# Mutating a minibinder against an Actinomycetota flavin reductase

The target is a flavin reductase family protein from an Actinomycetota bacterium.

Target sequence: MFATGVTVITTLAGDQAHGMTANAFMSVSLRPPLILISVDRRARMNALLREGARYGVSVLEASQARLSDRFAGRETADAPEPEFEIVHDTPLVGGALAHLVARVVRCYWGGDHSLFLGQVEYVRYGEGAPLLFHGGRYEQIGQGGSDATSD

Starting binder: GESEFLKFMKLSLDFLAERAEGIGSKELEELIKRARELLEKAPEDDEADREFMKVSIKLMEAIMNQ

Predicted starting complex, target first:
């Protein structure tokens, strides 16, 4: 979690979007384009992500802490309702800094987490700063506050 | 396309490197340095891309064990 920005994994459960905050996310191959995600073994997402299933990855933008809490099960009464964009028949969190759509090609056991290797079918990357979470807190300006000025 | 994903991969490693320096983990710093070197070669070198995968999996394992 601390190693990357906060990400939300999404997929369709029937005709409704289901999402959760990922424990870990890593890009692992350029050709083919592969990513690896870690999902708690007890999460509903494990039952949804079979080989061949599509899922979305939304890297949250710095202003989306309340959405992050919603997807992590920490929502409050005033949490904003998520808006989803559909790409390749796959939900993605609206307003996120980056979007990927991937298809599960392998599932591996990783202790109390499952690891899903996914082949990327779509990438969109925008402007902004990623939402960061470390030590149980969202990090302040200065942790990612200068990424808009990287050169 | 490949260009957009490569850009995303590089940005992801940059954020990870910054976080690893804050933590002070020499293991993470070394793995990230190796991953960056391999990723720079990967567009033109399939063996570098395959090695990048191995290093990235080790890196993810190391992160998960923190």
């Amino acid at each position: 979690m601390f190693a990357t920005g906060v990400t939300v994994i999404t997929t369709l459960a029937g005709d409704q979007a289901h999402g959760m905050t990922a424990n870990a996310f890593m890009s692992v191959s350029l050709r083919p384009p592969l990513i690896l995600i870690s999902v708690d073994r007890r999460a509903r997402m494990n039952a949804l992500l079979r080989e061949g299933a599509r899922y979305g990855v939304s890297v949250l933008e710095a202003s989306q802490a309340r959405l992050s809490d919603r997807f992590a099960g920490r929502e409050t009464a005033d949490a904003p309702e998520p808006e989803f964009e559909i790409v390749h028949d796959t939900p993605l969190v609206g307003g996120a800094l980056a979007h990927l759509v991937a298809r599960v090609v392998r599932c591996y056991w990783g202790g109390d987490h499952s690891l899903f290797l996914g082949q990327v079918e779509y990438v969109r990357y925008g402007e902004g700063a990623p939402l960061l979470f470390h030590g149980g807190r969202y990090e302040q300006i200065g942790q990612g506050g200068s990424d808009a000025t990287s050169d | 396309g490949e260009s957009e994903f490569l850009k995303f991969m590089k940005l992801s490693l940059d954020f990870l490197a910054e976080r690893a320096e804050g933590i002070g983990s020499k293991e993470l710093e070394e793995l990230i340095k190796r991953a960056r070197e391999l990723l720079e070669k990967a567009p033109e070198d399939d063996e570098a891309d395959r090695e990048f995968m191995k290093v990235s999996i080790k890196l993810m394992e190391a992160i998960m064990n923190q």

All structures and changes in binding described here are computed predictions, not laboratory measurements.

## The first helix and the target's hydrophobic surface

The first variant is L16→V/D45→Y. Binder L16 rests against target M26, while D45, in a loop, only grazes target R31. The variant ranks far lower than the starting design, which remains the incumbent. No reliable bound arrangement emerges, so there are no new contacts to read. Valine may be too short to reach M26, but the tyrosine could also be responsible.

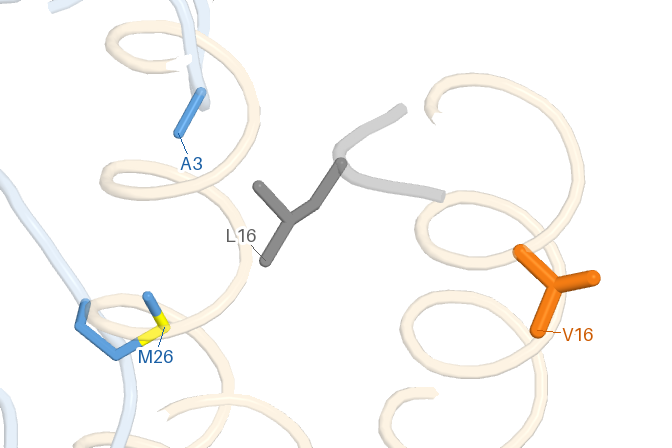
L16→V, overlaid on the earlier pose near target A3 and M26, with the old side chain gray, the new one orange and target residues blue. The close-ups each come from a single predicted structure, whose polar contacts are dashed; some don't hold up in repeat predictions, and the text doesn't count them.

In E4→L/L28→R, the original glutamate lies against target V123, and binder L28, in the second helix, has no consistent contact with the target. The pair comes out far behind in the prediction and is dropped. The binder cannot be placed with confidence. If L28 supports the binder's own core, a charged arginine there could disturb the fold.

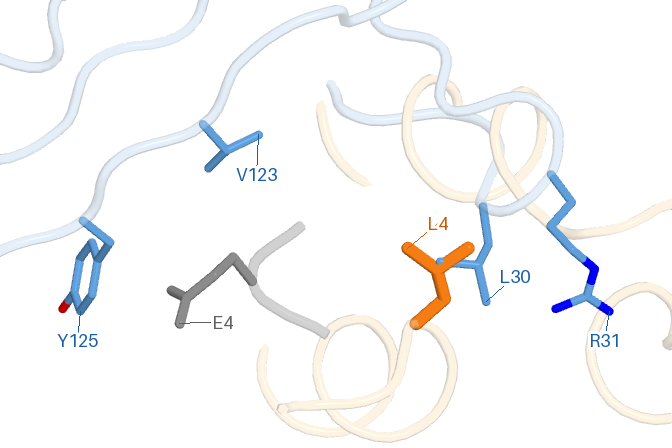
E4→L, overlaid on the earlier pose beside target L30, R31, V123 and Y125.

Next comes L6→A/D45→N/S56→T. Binder L6 touches target L30, D45 skims R31, and S56 sits against V28. This variant is predicted to bind far worse, leaving the incumbent in place. Its position on the target is again uncertain. Lost cover over L30 and crowding at V28 are both possible causes.

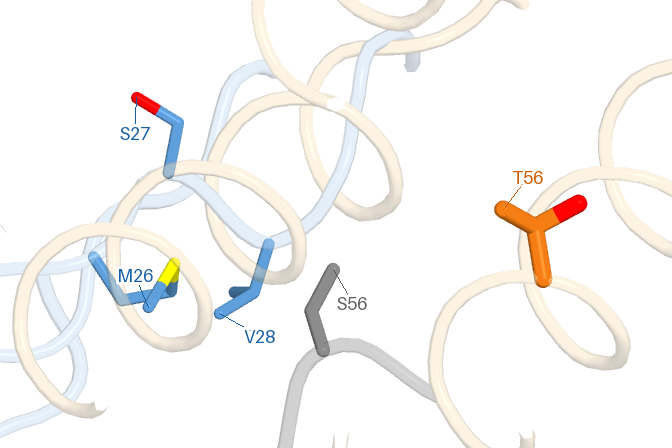
S56→T, overlaid on the earlier pose beside target M26, S27 and V28.

F5→M/Q66→S changes both ends of the binder. F5 lies among target S27, P33, I35, L100, V120 and V123, whereas the terminal Q66 makes no lasting contact. The variant ranks far higher and becomes the incumbent. M5 keeps P33, V120 and V123, S66 stays free, binder E4 gains target Y125, and F8 gains H99 and Y125. A flexible methionine may let the helix settle better than a rigid ring does, although neither mutation is tested alone.

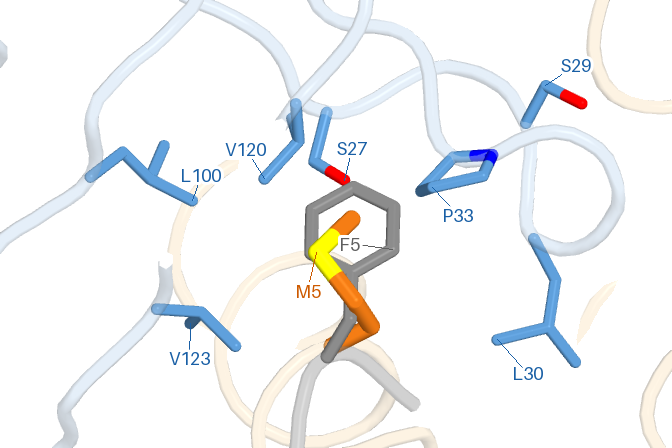
F5→M among target S27, S29, L30, P33, L100, V120 and V123.

## The third helix and the loop at target L30 and R31

E4→K/D49→Q replaces two acidic residues. Binder E4 touches target V123 and Y125, while D49 nestles against S29 and L30 and hydrogen-bonds to the backbone of L30 and R31. The combination is predicted to be strongly deleterious and is discarded. K4 loses Y125, but Q49 keeps the backbone bonds and adds contact with R31. These small shifts hardly explain the drop, though losing negative charge near that arginine may contribute.

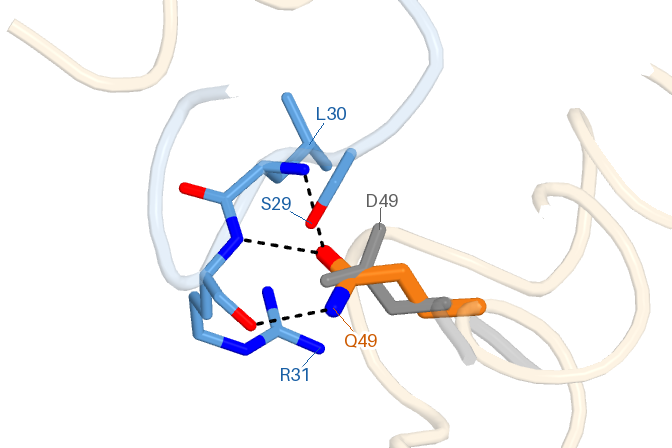
D49→Q beside target S29, L30 and R31.

I57→A shortens a binder side chain that just brushes target L36. The mutation is predicted to be neutral and is not kept. A57 no longer reaches the target, and contacts elsewhere reshuffle: binder F52 and S56 pick up target S27, while F8 gives up H99 and Y125. Position 57 appears to contribute little.

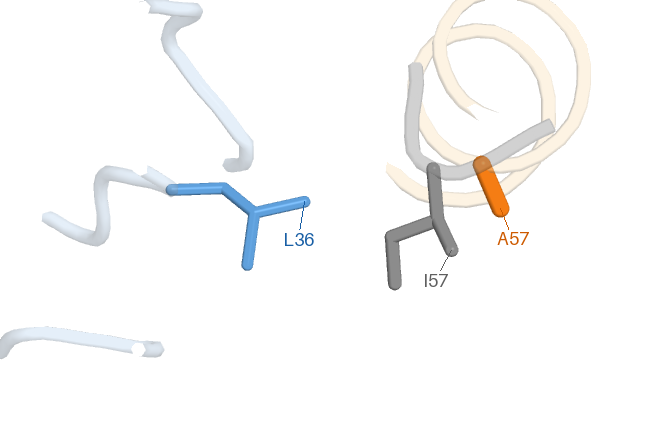
I57→A near target L36.

In E2→K/D46→E/I57→L, binder E2 and D46 both start with salt bridges to target R31, and I57 has its light contact with L36. The variant ranks far lower, so the incumbent stands. K2 now puts a positive charge near R31, E46 scarcely reaches that arginine, and L57 still only brushes L36. Binder D49 gains a salt bridge to R31, but repulsion and the two lost bridges plausibly outweigh it.

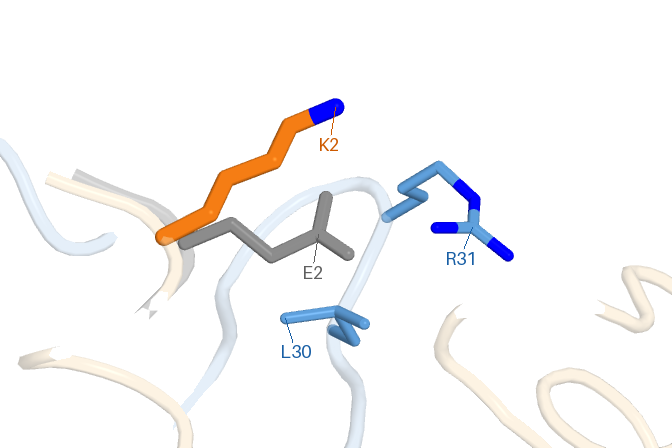
E2→K beside target L30 and R31.

F8→M/D49→N/M64→L alters three separate sites. Binder F8 covers target F25, V59, A98, H99, L100, V123 and Y125; D49 holds the L30–R31 backbone; and M64 meets N23, A24, S38 and H113. The variant falls far behind in the prediction and is set aside. The whole binder shifts: M8 leaves the target, N49 lands by A3, and L64 lies along V120 to V123. After such a rearrangement, no one mutation can be blamed.

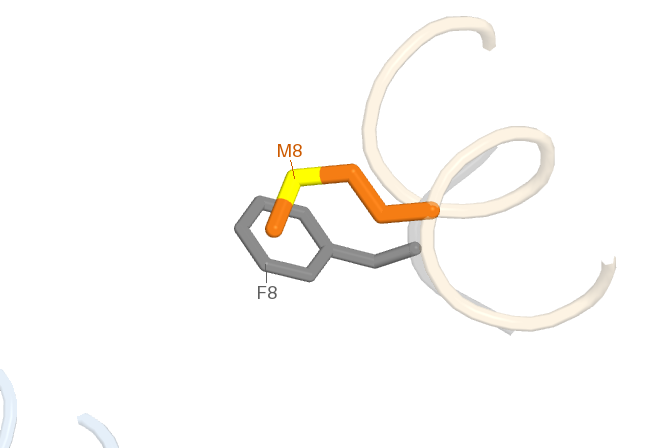
F8→M, with the old binder overlaid on the new pose and no target residue near enough to draw.

D49→V alone changes the aspartate that touches target S29 and L30 and bonds to the loop backbone. It is predicted to bind worse and is not carried forward. V49 touches L30 and R31 without hydrogen-bonding, and binder M53 loses target L117. Valine has neither charge nor side-chain hydrogen-bond acceptors, which probably makes it a poor partner for this loop.

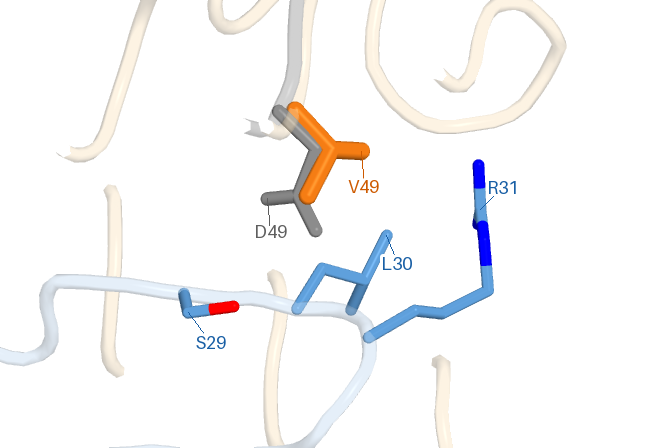
D49→V beside target S29, L30 and R31.

D49→H/E61→W/N65→T changes the same loop-binding aspartate along with binder E61 and N65, which lightly touch target L115 and H113, respectively. It ranks far below the incumbent and is dropped. H49 retains the backbone bonds but loses S29, W61 and T65 make no stable contact, and binder E2 loses its bridge to R31. As with glutamine, backbone bonds may not be enough: aspartate's compact shape and charge could matter too, though the accompanying mutations cloud the comparison.

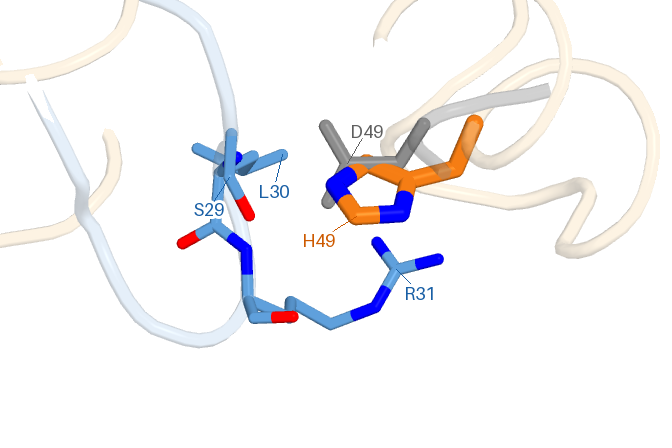
D49→H beside target S29, L30 and R31.

## Around target M26 and its neighbors

M60→V shortens a binder residue that spreads over target A24, F25, M26 and L36. The mutation is predicted to be beneficial and joins the incumbent. V60 touches only M26 and L36. A compact side chain may fit between the helix and these strands more easily, so fewer contacts need not mean a poorer design.

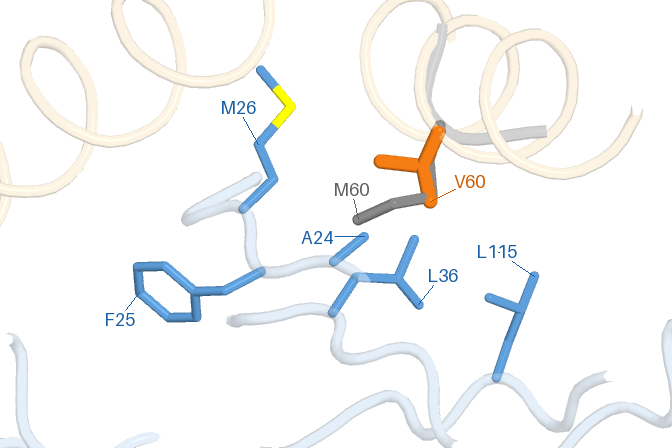
M60→V among target A24, F25, M26, L36 and L115.

E4→I/F8→I/S12→T places three β-branched residues along the first helix. Binder E4 touches target V123 and Y125, F8 covers the patch from F25 to Y125, and S12 lies against F25 and M26 while hydrogen-bonding to the S27 backbone. The variant comes out ahead in the prediction, and all three mutations carry forward. I4 keeps V123, I8 keeps F25, L100, V123 and Y125, and T12 preserves the serine's interactions. Binder M5 gains target L100 and M9 gains V28, although E2 loses its R31 bridge. The helix may seat more snugly, but the credit belongs to the set.

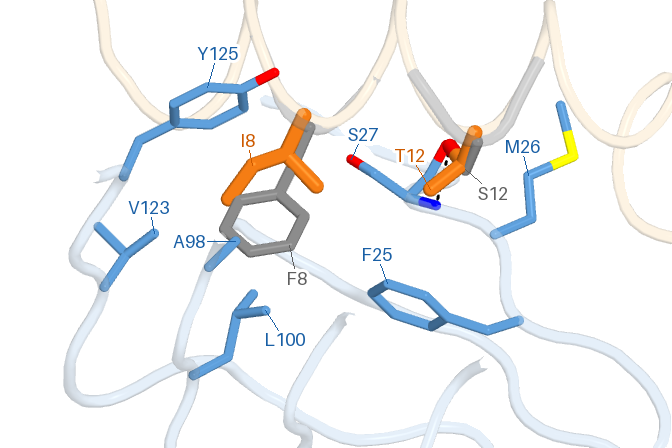
F8→I and S12→T beside target F25, M26, S27, A98, L100, V123 and Y125.

F52→Q makes a polar residue of the binder phenylalanine lying on target M26 and V28. This single mutation is predicted to bind far worse and is rejected. No dependable complex results. The ring likely shields these hydrophobic residues and may also brace the binder's helices, jobs that glutamine would do poorly.

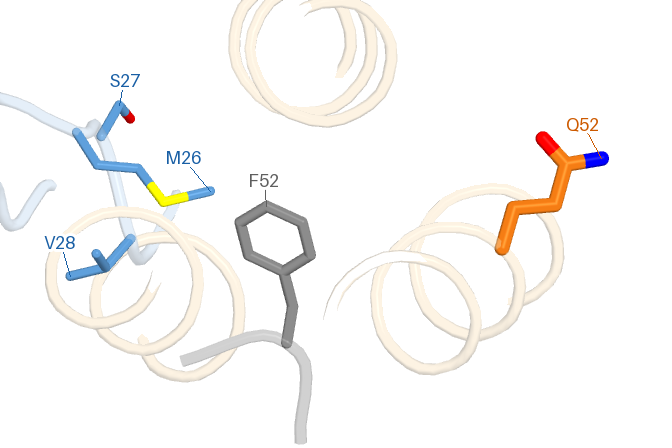
F52→Q, overlaid on the earlier pose beside target M26, S27 and V28.

In G22→A/E61→K, binder G22 starts in faint contact with target F2, and E61 lies against L115. The pair ranks about level with the incumbent, which is retained. A22 makes fuller contact with F2 and K61 still touches L115, while binder I8 loses V123 and F15 loses V59. Both sites seem tolerant of these mutations, unless their effects cancel.

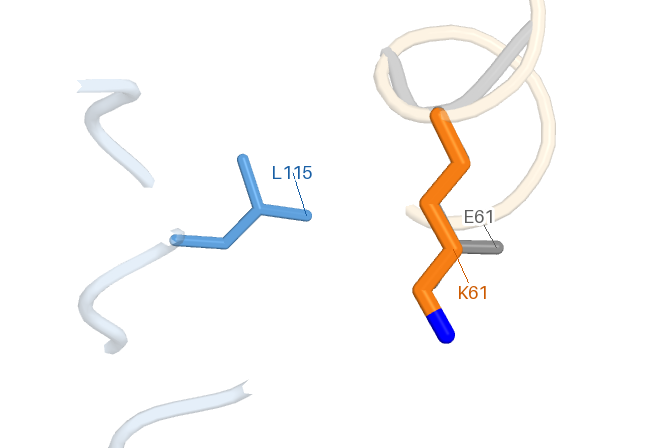
E61→K beside target L115.

T12→M/N65→Q lengthens two binder side chains. T12 touches target F25 and M26 and bonds to the S27 backbone, while N65 grazes G110. The variant is predicted to be strongly deleterious and is not kept. M12 reaches V59 but loses the hydrogen bond, and Q65 is clear of the target. Binder M5, M9 and L59 lose target L100, V28 and M26, respectively. Methionine lacks the hydroxyl shared by serine and threonine, and its bulk may push the helices out of place.

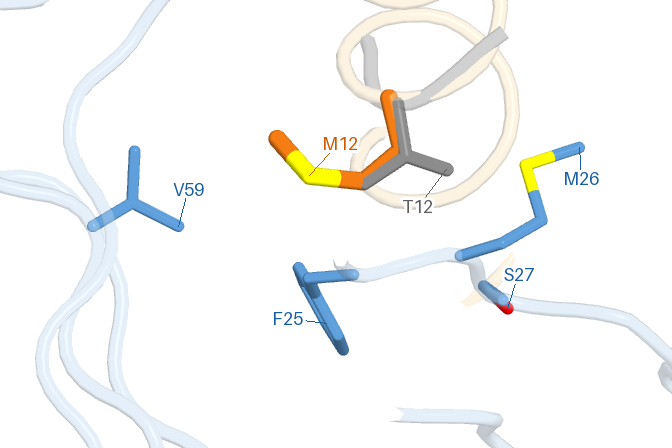
T12→M among target F25, M26, S27 and V59.

In E18→N/G22→L/D49→Q, binder E18 initially skims target F2 and A3, G22 skims F2, and D49 hydrogen-bonds to S29 and the L30–R31 backbone. The variant ranks far lower and leaves the incumbent unchanged. N18 gains a bond to the A3 backbone, and L22 remains marginal. Q49 keeps only the R31 hydrogen bond, and the backbone-to-backbone bond between binder M53 and target V28 disappears. The longer, uncharged glutamine may loosen the fit at this loop, though it is not the only change.

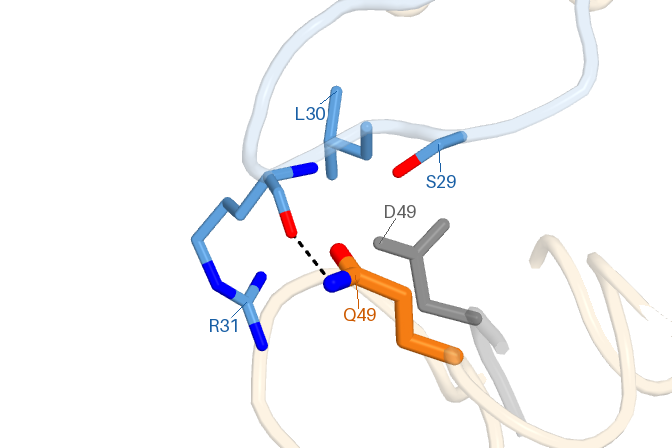
D49→Q beside target S29, L30 and R31.

## The whole interface

The best design carries E4→I/F5→M/F8→I/S12→T/M60→V/Q66→S. It ranks far higher than the starting binder, and its interface is predicted with confidence.

Final binder: GESIMLKIMKLTLDFLAERAEGIGSKELEELIKRARELLEKAPEDDEADREFMKVSIKLVEAIMNS

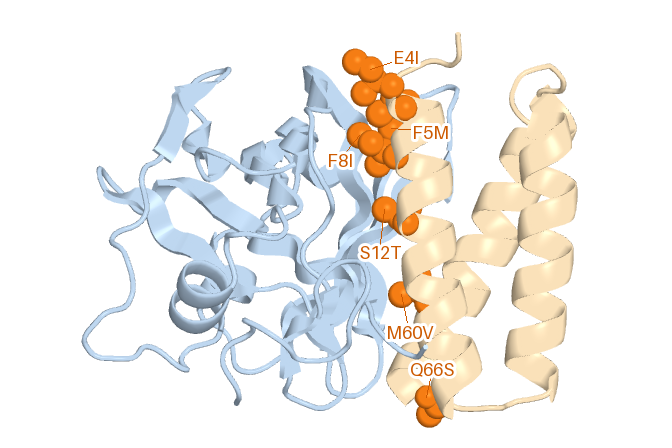
The final complex, with the target pale blue, the binder pale orange and side chains that differ from the start as orange spheres.

The predictions favor a binder that flanks the target's F25–V28 stretch with hydrophobic side chains from two helices. On the first helix, they favor moderately sized residues such as M5 and I8 against the patch around target L100 and V123, and a small hydroxyl-bearing residue at 12 to bond with the S27 backbone. On the third, they favor keeping F52 over target M26 and V28 and placing a compact valine at 60 against M26 and L36. At the target's S29–R31 loop, the preferred arrangement keeps binder D49 for hydrogen bonding and D46 for a salt bridge. Binder position 57, and possibly 22 and 61, allows some latitude.

The clearest things to avoid, according to the predictions, are glutamine in place of F52 and valine in place of D49; every other variant that replaces D49 also ranks lower. Evidence from combined mutations further argues against positive charge near target R31, a bulky residue at binder position 12, and trimming binder L6 or L16.